A phenylalanine on a helix, next to a beta strand available for backbone pairing, is the landmark of this site on 2-iminobutanoate/2-iminopropanoate deaminase from the Terrabacteria group. The binder was an 88-residue minibinder.

Target sequence: MKIIDSKNAPKAIGPYSQAIELSNGLMFLSGQLGLVPETMELEKGIEAQTNQILKNIENVLKEAGYEKNNVVKTTILLSDINDFTVVNEIYGKFFEDHKPARSTFAVKALPKNALIEIEAIAHK

Starting binder: RSEVAVRLSGRNADEMIKRAFELLKANGYGNFLVGLIDHSAGDEGTFILFVEVDDDDAEELLELLEAFAEEVEAENEDLDASAVVLDS

A model of the two together, with the target as the first chain:
């Protein structure tokens, strides 16, 4: 079991890791918010938060020697269901022809009053 | 209050659910969405949208979503679509 810690993603500030990699190549990433790693401030608006989340996920992947095509499952958490279509467009552009299994649902609240959180599972 | 659900399942469901959101917004229901299920993999997926409305509006909304469901099924070979009023 390997703990992943990227300087280019928001640092873990609680009892969690950015990701855990298993010896069989399966990796579990913690949920990401649209936080800028350098400032730990949340981007403003659904588009900026979504883009920052995907960047943060990609940086955690790179730290462990993975790439976005290794993502096999995503879970998208929304504070407002009406944001689904704009998030889906950005998400689709990020993954291009790669289509991870996905679940999306709305929640009552996210940390820091975020509009969106995405968690991922990867395998190489 | 009443809940009406529209379900899309199969190929091209992610494009058709985008149309469902647009339809609901265009008809004044955009602020009445109360739930979403999205279970997608590859080119296929299952989406369910839940809309909560006054009891007096439920039949009209159901008819709108049933017409939409019939349209998208006719346009998409491997897509199942339906709408239902959920019992409280």
């Amino acid at each position: 079991m390997k703990i992943i810690d990227s300087k280019n993603a928001p640092k873990a500030i609680g009892p969690y890791s950015q990701a855990i990699e298993l010896s069989n190549g399966l990796m579990f990433l913690s949920g990401q918010l649209g936080l800028v790693p350098e400032t730990m401030e949340l981007e403003k608006g659904i588009e900026a938060q979504t883009n920052q989340i995907l960047k943060n996920i990609e940086n955690v992947l790179k730290e462990a020697g993975y790439e976005k095509n290794n993502v096999v499952k995503t879970t998208i958490l929304l504070s407002d269901i009406n944001d689904f279509t704009v998030v889906n467009e950005i998400y689709g552009k990020f993954f291009e022809d790669h289509k991870p299994a996905r679940s999306t649902f709305a929640v009552k609240a996210l940390p820091k009053n975020a509009l969106i959180e995405i968690e991922a599972i990867a395998h190489k | 209050r009443s809940e009406v659900a529209v379900r899309l399942s199969g190929r091209n469901a992610d494009e058709m659910i985008k149309r469902a959101f647009e339809l609901l917004k265009a008809n004044g229901y955009g602020n009445f969405l109360v739930g979403l299920i999205d279970h997608s993999a590859g080119d296929e997926g299952t989406f369910i949208l839940f809309v909560e409305v006054d009891d007096d509006d439920a039949e009209e909304l159901l008819e709108l979503l049933e017409a939409f469901a019939e349209e998208v099924e006719a346009e998409n070979e491997d897509l199942d679509a339906s709408a239902v009023v959920l019992d409280s």

Every structure here was predicted, and every effect on binding was computed from those models rather than measured.

That phenylalanine was target F84, and at the start binder F21, L36, D38 and F47 surrounded it. Along the same target helix, binder F21 and L33 touched I81, K18 and F21 touched T85, and the G30 backbone hydrogen-bonded to N82. Binder D38 and S40 paired backbones with T104 and R102 of the target strand, while D38 and D43 formed salt bridges with target R102 and K99, respectively. Each step made swaps in the running best, and only predicted improvements were carried forward.

Step 1 introduced K18->Y + D38->F, and the predicted verdict for binding was impairment. The model could no longer place the binder reliably. On the binder's second strand, D38 had bonded to target R102 and T104, and phenylalanine offers neither a charge nor a hydrogen-bonding side chain. That is a plausible cause, though the tyrosine facing target T85 may have contributed.

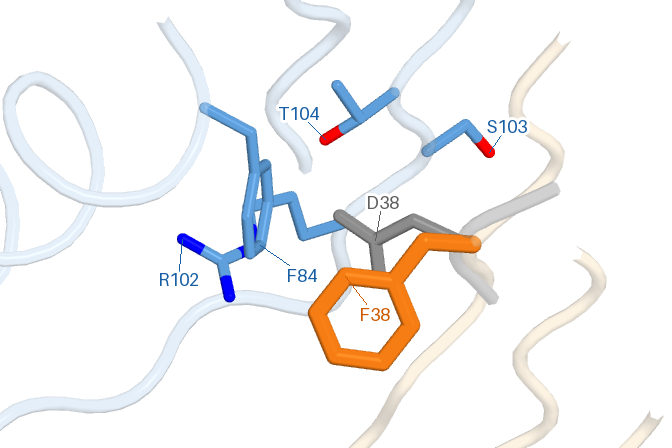
Binder D38->F beside target F84, R102, S103 and T104, with the old side chain in gray, the new one in orange and the target in blue. These views use one predicted model apiece and draw its polar contacts as dashes; some don't hold up in repeat predictions, and the text doesn't count them.

Step 2 checked K18->T in silico, and it looked like a wash. From the binder's first helix, threonine rested against target T85 as lysine had, suggesting that this contact needed neither length nor positive charge. The swap was not kept.

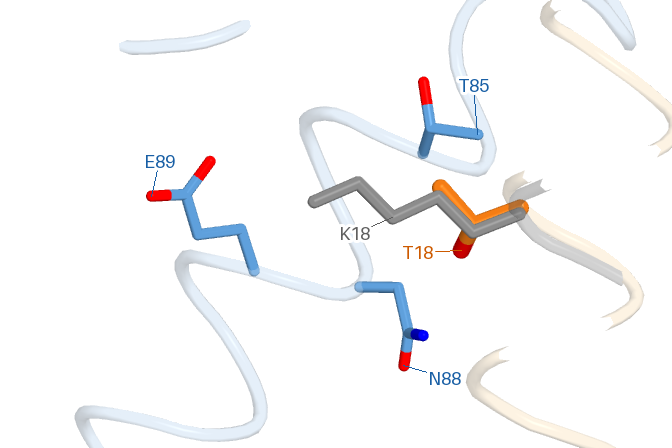
Binder K18->T with target T85, N88 and E89.

In step 3, the D43->L variant showed reduced predicted binding, and its placement became uncertain. The loop aspartate had paired with target K99. Leucine is similar in shape but cannot complement a positive charge, so the lost salt bridge is the likely explanation.

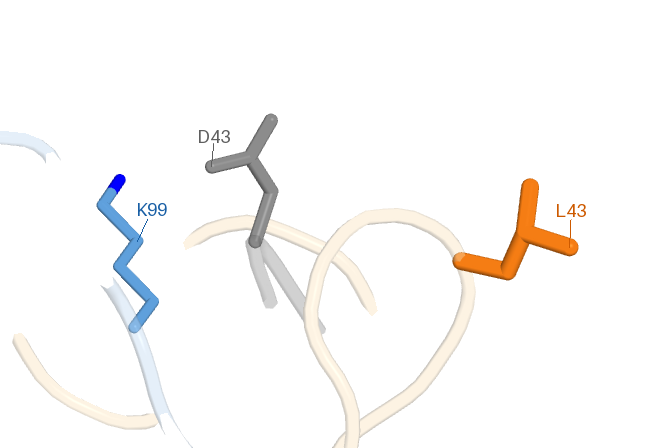
Binder D43->L near target K99, with the variant laid onto the earlier design's pose.

In step 4, D14->N + I37->N was predicted to leave the binder about as able to bind as before. Binder D14 had only grazed target N88, whereas N14 hydrogen-bonded to N88 and R102. Position 37 stayed at the fringe of the target strand, and binder I17 settled against F84. The added hydrogen bonds brought no net benefit in this pair, perhaps because exposed polar groups bond just as readily to water.

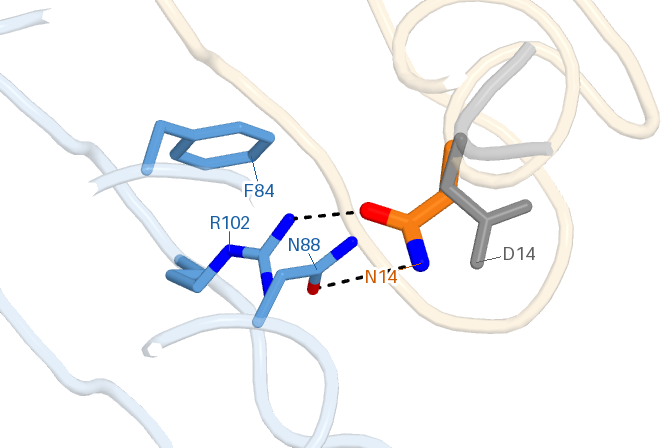
Binder D14->N with target F84, N88 and R102.

With I17->M + G30->A in step 5, the modelled complex was likely no different in strength from the running best. Methionine skimmed target F84 as isoleucine had, and alanine preserved the loop's bond to target N82, as one might expect for a backbone contact. Binder L36 picked up target I81, but the starting design remained the running best.

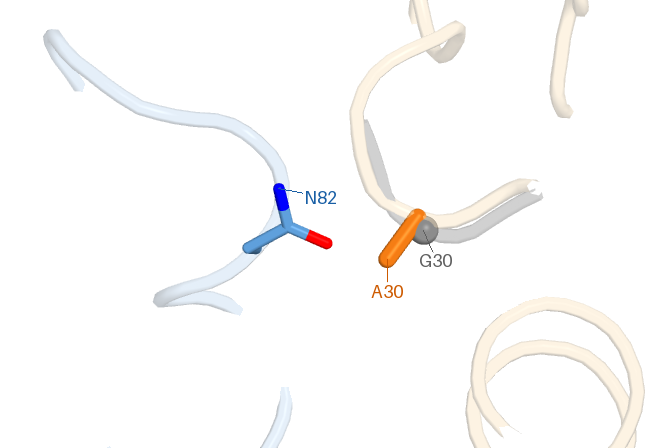
Binder G30->A next to target N82.

Step 6 brought in L36->W, and the computed verdict was weaker binding, with no dependable docking. Leucine had sat against target F84 and T104, where helix meets strand. The much larger indole probably did not fit that space.

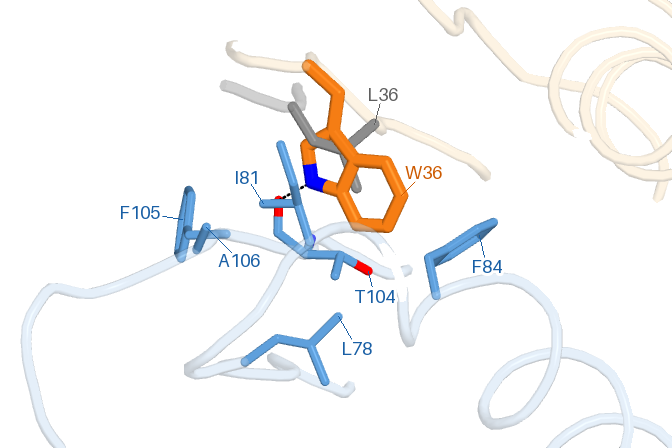
Binder L36->W among target L78, I81, F84, T104, F105 and A106.

Step 7 checked G35->L + F47->L in silico, and it looked like a downgrade. Binder G35 had lain just within reach of target I81, and F47, on the third strand, had leaned on F84. The variant had no trustworthy binding mode. Crowding at 35 or losing the ring at 47 could each account for that.

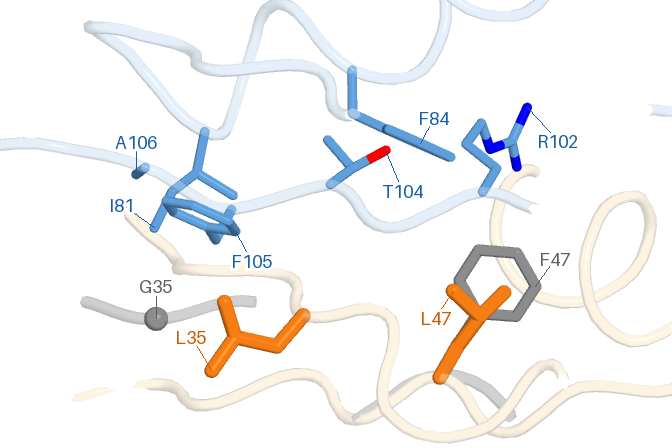
Binder G35->L + F47->L superimposed on the earlier pose, with target I81, F84, R102, T104, F105 and A106.

In step 8, the D38->E variant showed improved predicted binding and became the running best. Glutamate kept the salt bridge to target R102 and the hydrogen bonds to T104, while giving up contact with F84. Elsewhere, binder I17 now met target F84, L36 met I81 and H39 met F105, although A41 left A101. The extra methylene may have let the acid reach the arginine while the rest of the binder seated more comfortably.

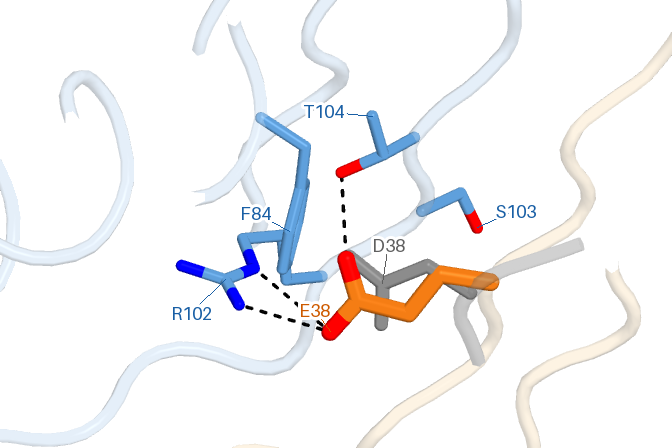
Binder D38->E with target F84, R102, S103 and T104.

In step 9, D14->L + L33->Y was predicted to leave the binder far less able to bind, and the model found no convincing arrangement. Binder L33 had covered target I81, where tyrosine may have been too bulky. Leucine at 14 also put a greasy group near polar target N88. The two effects could not be separated.

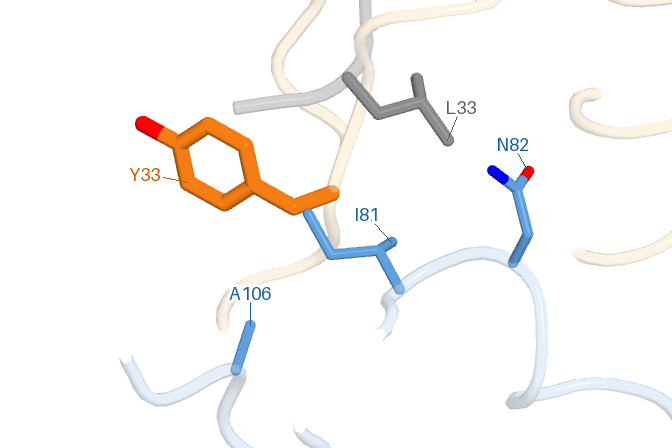
Binder L33->Y overlaid on the earlier pose, near target I81, N82 and A106.

With F21->L in step 10, the modelled complex was likely tighter than with the running best, and the swap was kept. The helix phenylalanine had pressed on target I81, F84 and T85, which leucine only brushed, and binder D14 gained a hydrogen bond to target N88. The lighter contact does not itself explain the gain, but a smaller side chain may have let the helix settle better.

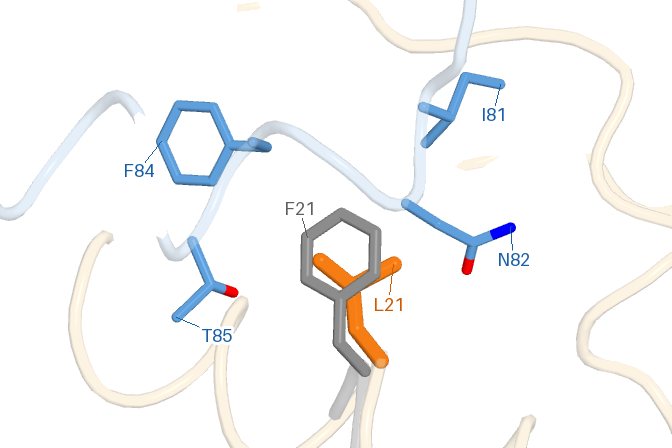
Binder F21->L facing target I81, N82, F84 and T85.

Step 11 introduced the reversal E38->D, and the predicted verdict was severe impairment. Aspartate made the same kinds of contact with target R102 and T104, and binder S40 even added contacts with R102. However, the backbone bond between binder L36 and target A106 disappeared. The shorter acid seemingly held the arginine at the expense of pairing farther along the strand.

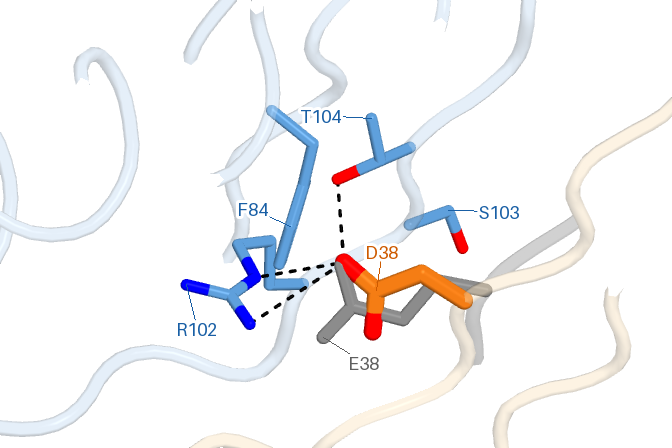
Binder E38->D with target F84, R102, S103 and T104.

Step 12 checked I17->F + K18->T in silico, and it looked like an upgrade, so both went forward. The new residues kept their predecessors' partners, target F84 and T85. Binder L49 gained target I81, while L36 let go of F84. Since K18->T alone had been neutral, aromatic packing of F17 against F84 is the likelier source, although that earlier test used a different background.

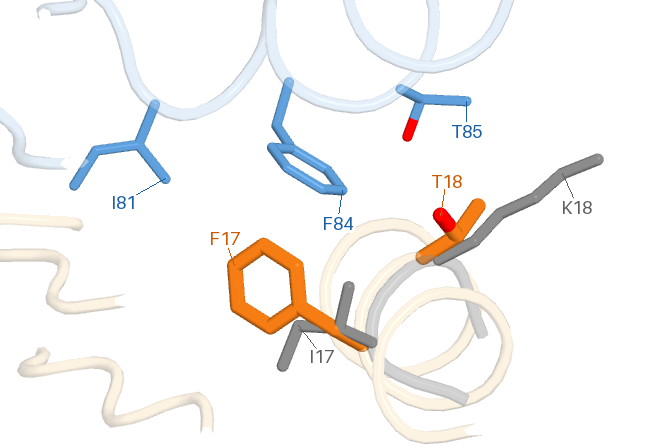
Binder I17->F + K18->T against target I81, F84 and T85.

In step 13, the G30->A + I48->T variant showed better computed binding and took over as the running best. Alanine retained the backbone bond to target N82, and neither residue at 48 touched the target consistently. The contacts do not explain this gain, and neither swap was tested alone.

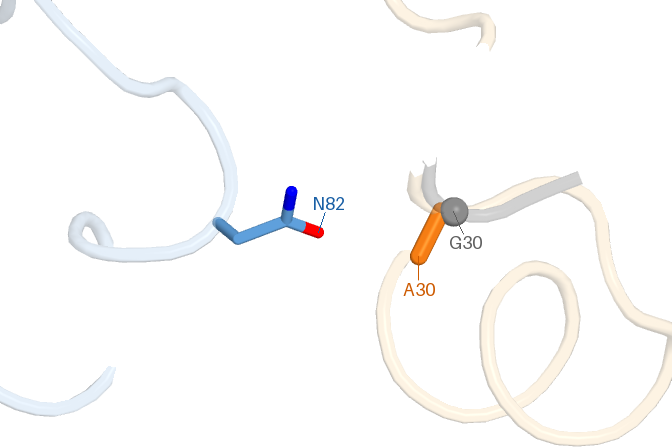
Binder G30->A beside target N82.

In step 14, F17->Y + F47->V was predicted to leave the binder much less able to bind. Tyrosine still lay against target F84, but valine lost the hold that F47 had on it. Binder I37 and L49 also came away from target F105 and I81, despite new contacts from E38 to the T104 backbone and from A41 to A101. A gap beside F84 is a reasonable guess, though the added hydroxyl may share the blame.

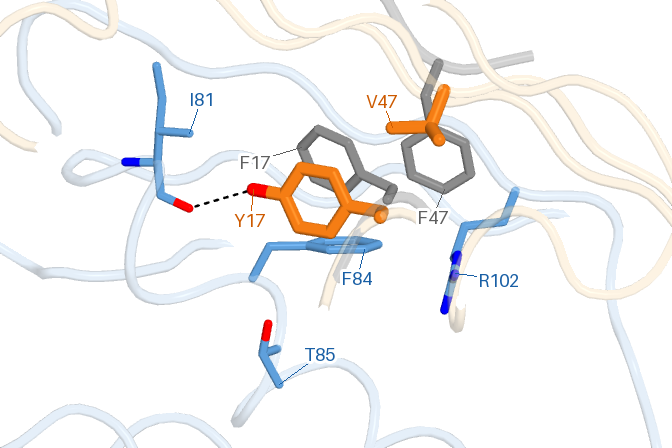
Binder F17->Y + F47->V with target I81, F84, T85 and R102.

With L36->F in step 15, the modelled complex was likely looser than with the running best. The ring reached widely, touching target L78, I81, F84, T104, F105 and A106. Yet the backbone bond to A106 was gone, and binder L21 and H39 lost target F84 and F105. As with tryptophan, the bulk probably acted as a wedge.

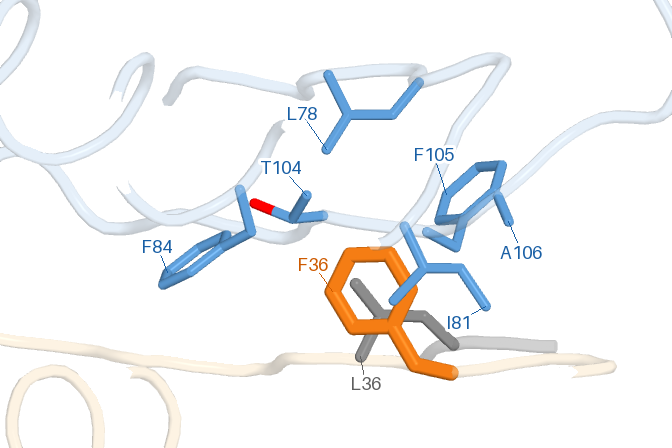
Binder L36->F among target L78, I81, F84, T104, F105 and A106.

Step 16 introduced F47->M, and the computed verdict was a large loss of binding. Methionine still touched target F84, and binder E38 gained a bond to the T104 backbone, but L49 lost target I81. This lone swap suggested that a flexible chain could not replace the rigid ring, consistent with the paired swaps that put leucine or valine here.

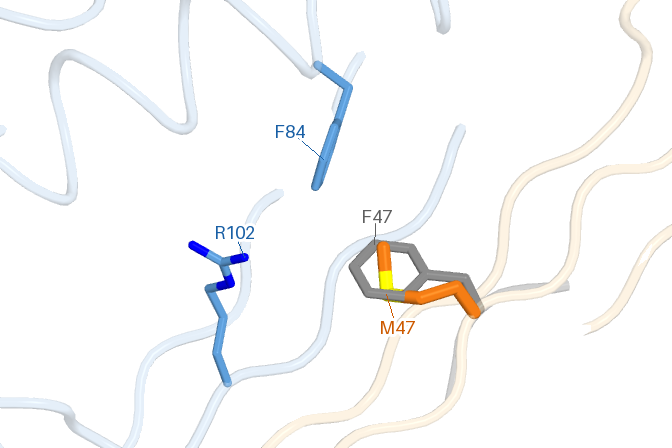
Binder F47->M with target F84 and R102.

Step 17 checked L36->T in silico, and it looked like a major downgrade, with no reliable placement. Leucine had covered target I81 while its backbone paired with A106. Threonine generally suits strands, but it was probably too short and polar for this hydrophobic spot.

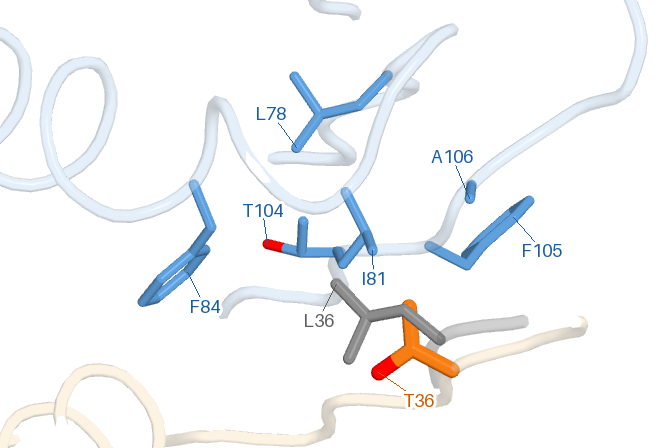
Binder L36->T among target L78, I81, F84, T104, F105 and A106.

In step 18, the F17->N + E38->D variant showed sharply reduced predicted binding. Asparagine hardly reached target F84. Aspartate kept its local partners and binder D14 gained a salt bridge to target R102, but the L36 bond to A106 broke again, and I37 and H39 both left target F105. E38->D had been very damaging alone, so the cost of N17 remained unclear.

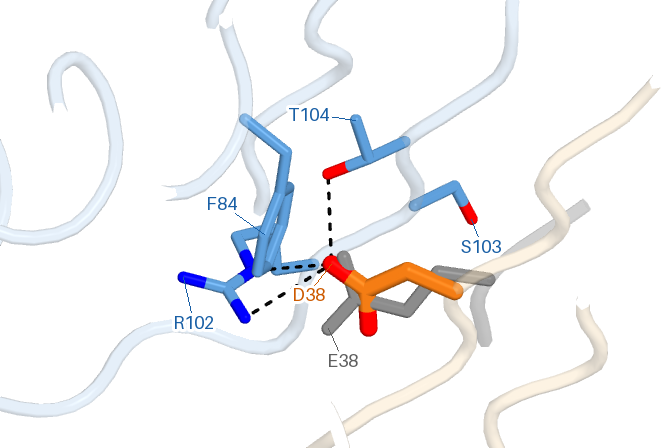
Binder E38->D alongside target F84, R102, S103 and T104.

The best design overall came from step 13 and carried I17->F + K18->T + F21->L + G30->A + D38->E + I48->T. It was predicted to bind far better than the start, with a confidently modelled interface.

Final binder: RSEVAVRLSGRNADEMFTRALELLKANGYANFLVGLIEHSAGDEGTFTLFVEVDDDDAEELLELLEAFAEEVEAENEDLDASAVVLDS

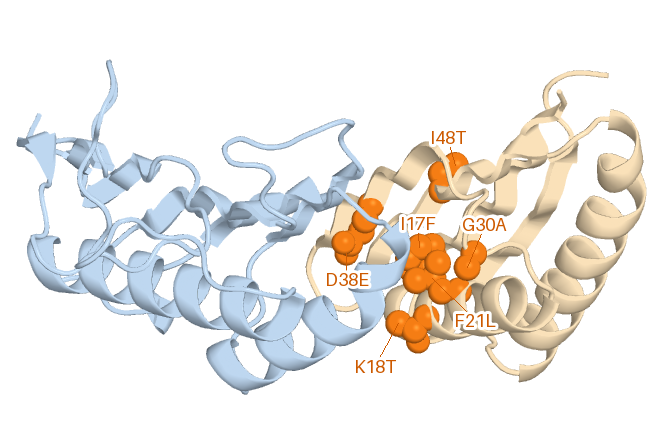
The whole final complex, with the target in pale blue, the binder in pale orange and side chains that differ from the start as orange spheres.

For this target, the predictions favored a binder strand that paired along the target's strand, with the backbones of binder 36, 38 and 40 bonded to A106, T104 and R102, and with I37 and H39 against target F105. Position 38 did best as glutamate, apparently long enough to hold R102 without disturbing that pairing. Around target F84 they favored phenylalanine at binder 47, probably another at 17, and the smaller leucine at 21. Target I81 was covered by binder leucines 33, 36 and 49, while lysine or threonine at 18 served for T85.

The things to avoid, by these predictions, were shortening the acid at 38, putting an aromatic or a small polar residue at 36, removing the ring at 47, and making the loop acid at 43 hydrophobic, though that was tested only on the starting design. Extra side-chain contacts did not pay in the variants that lost the backbone bond to target A106.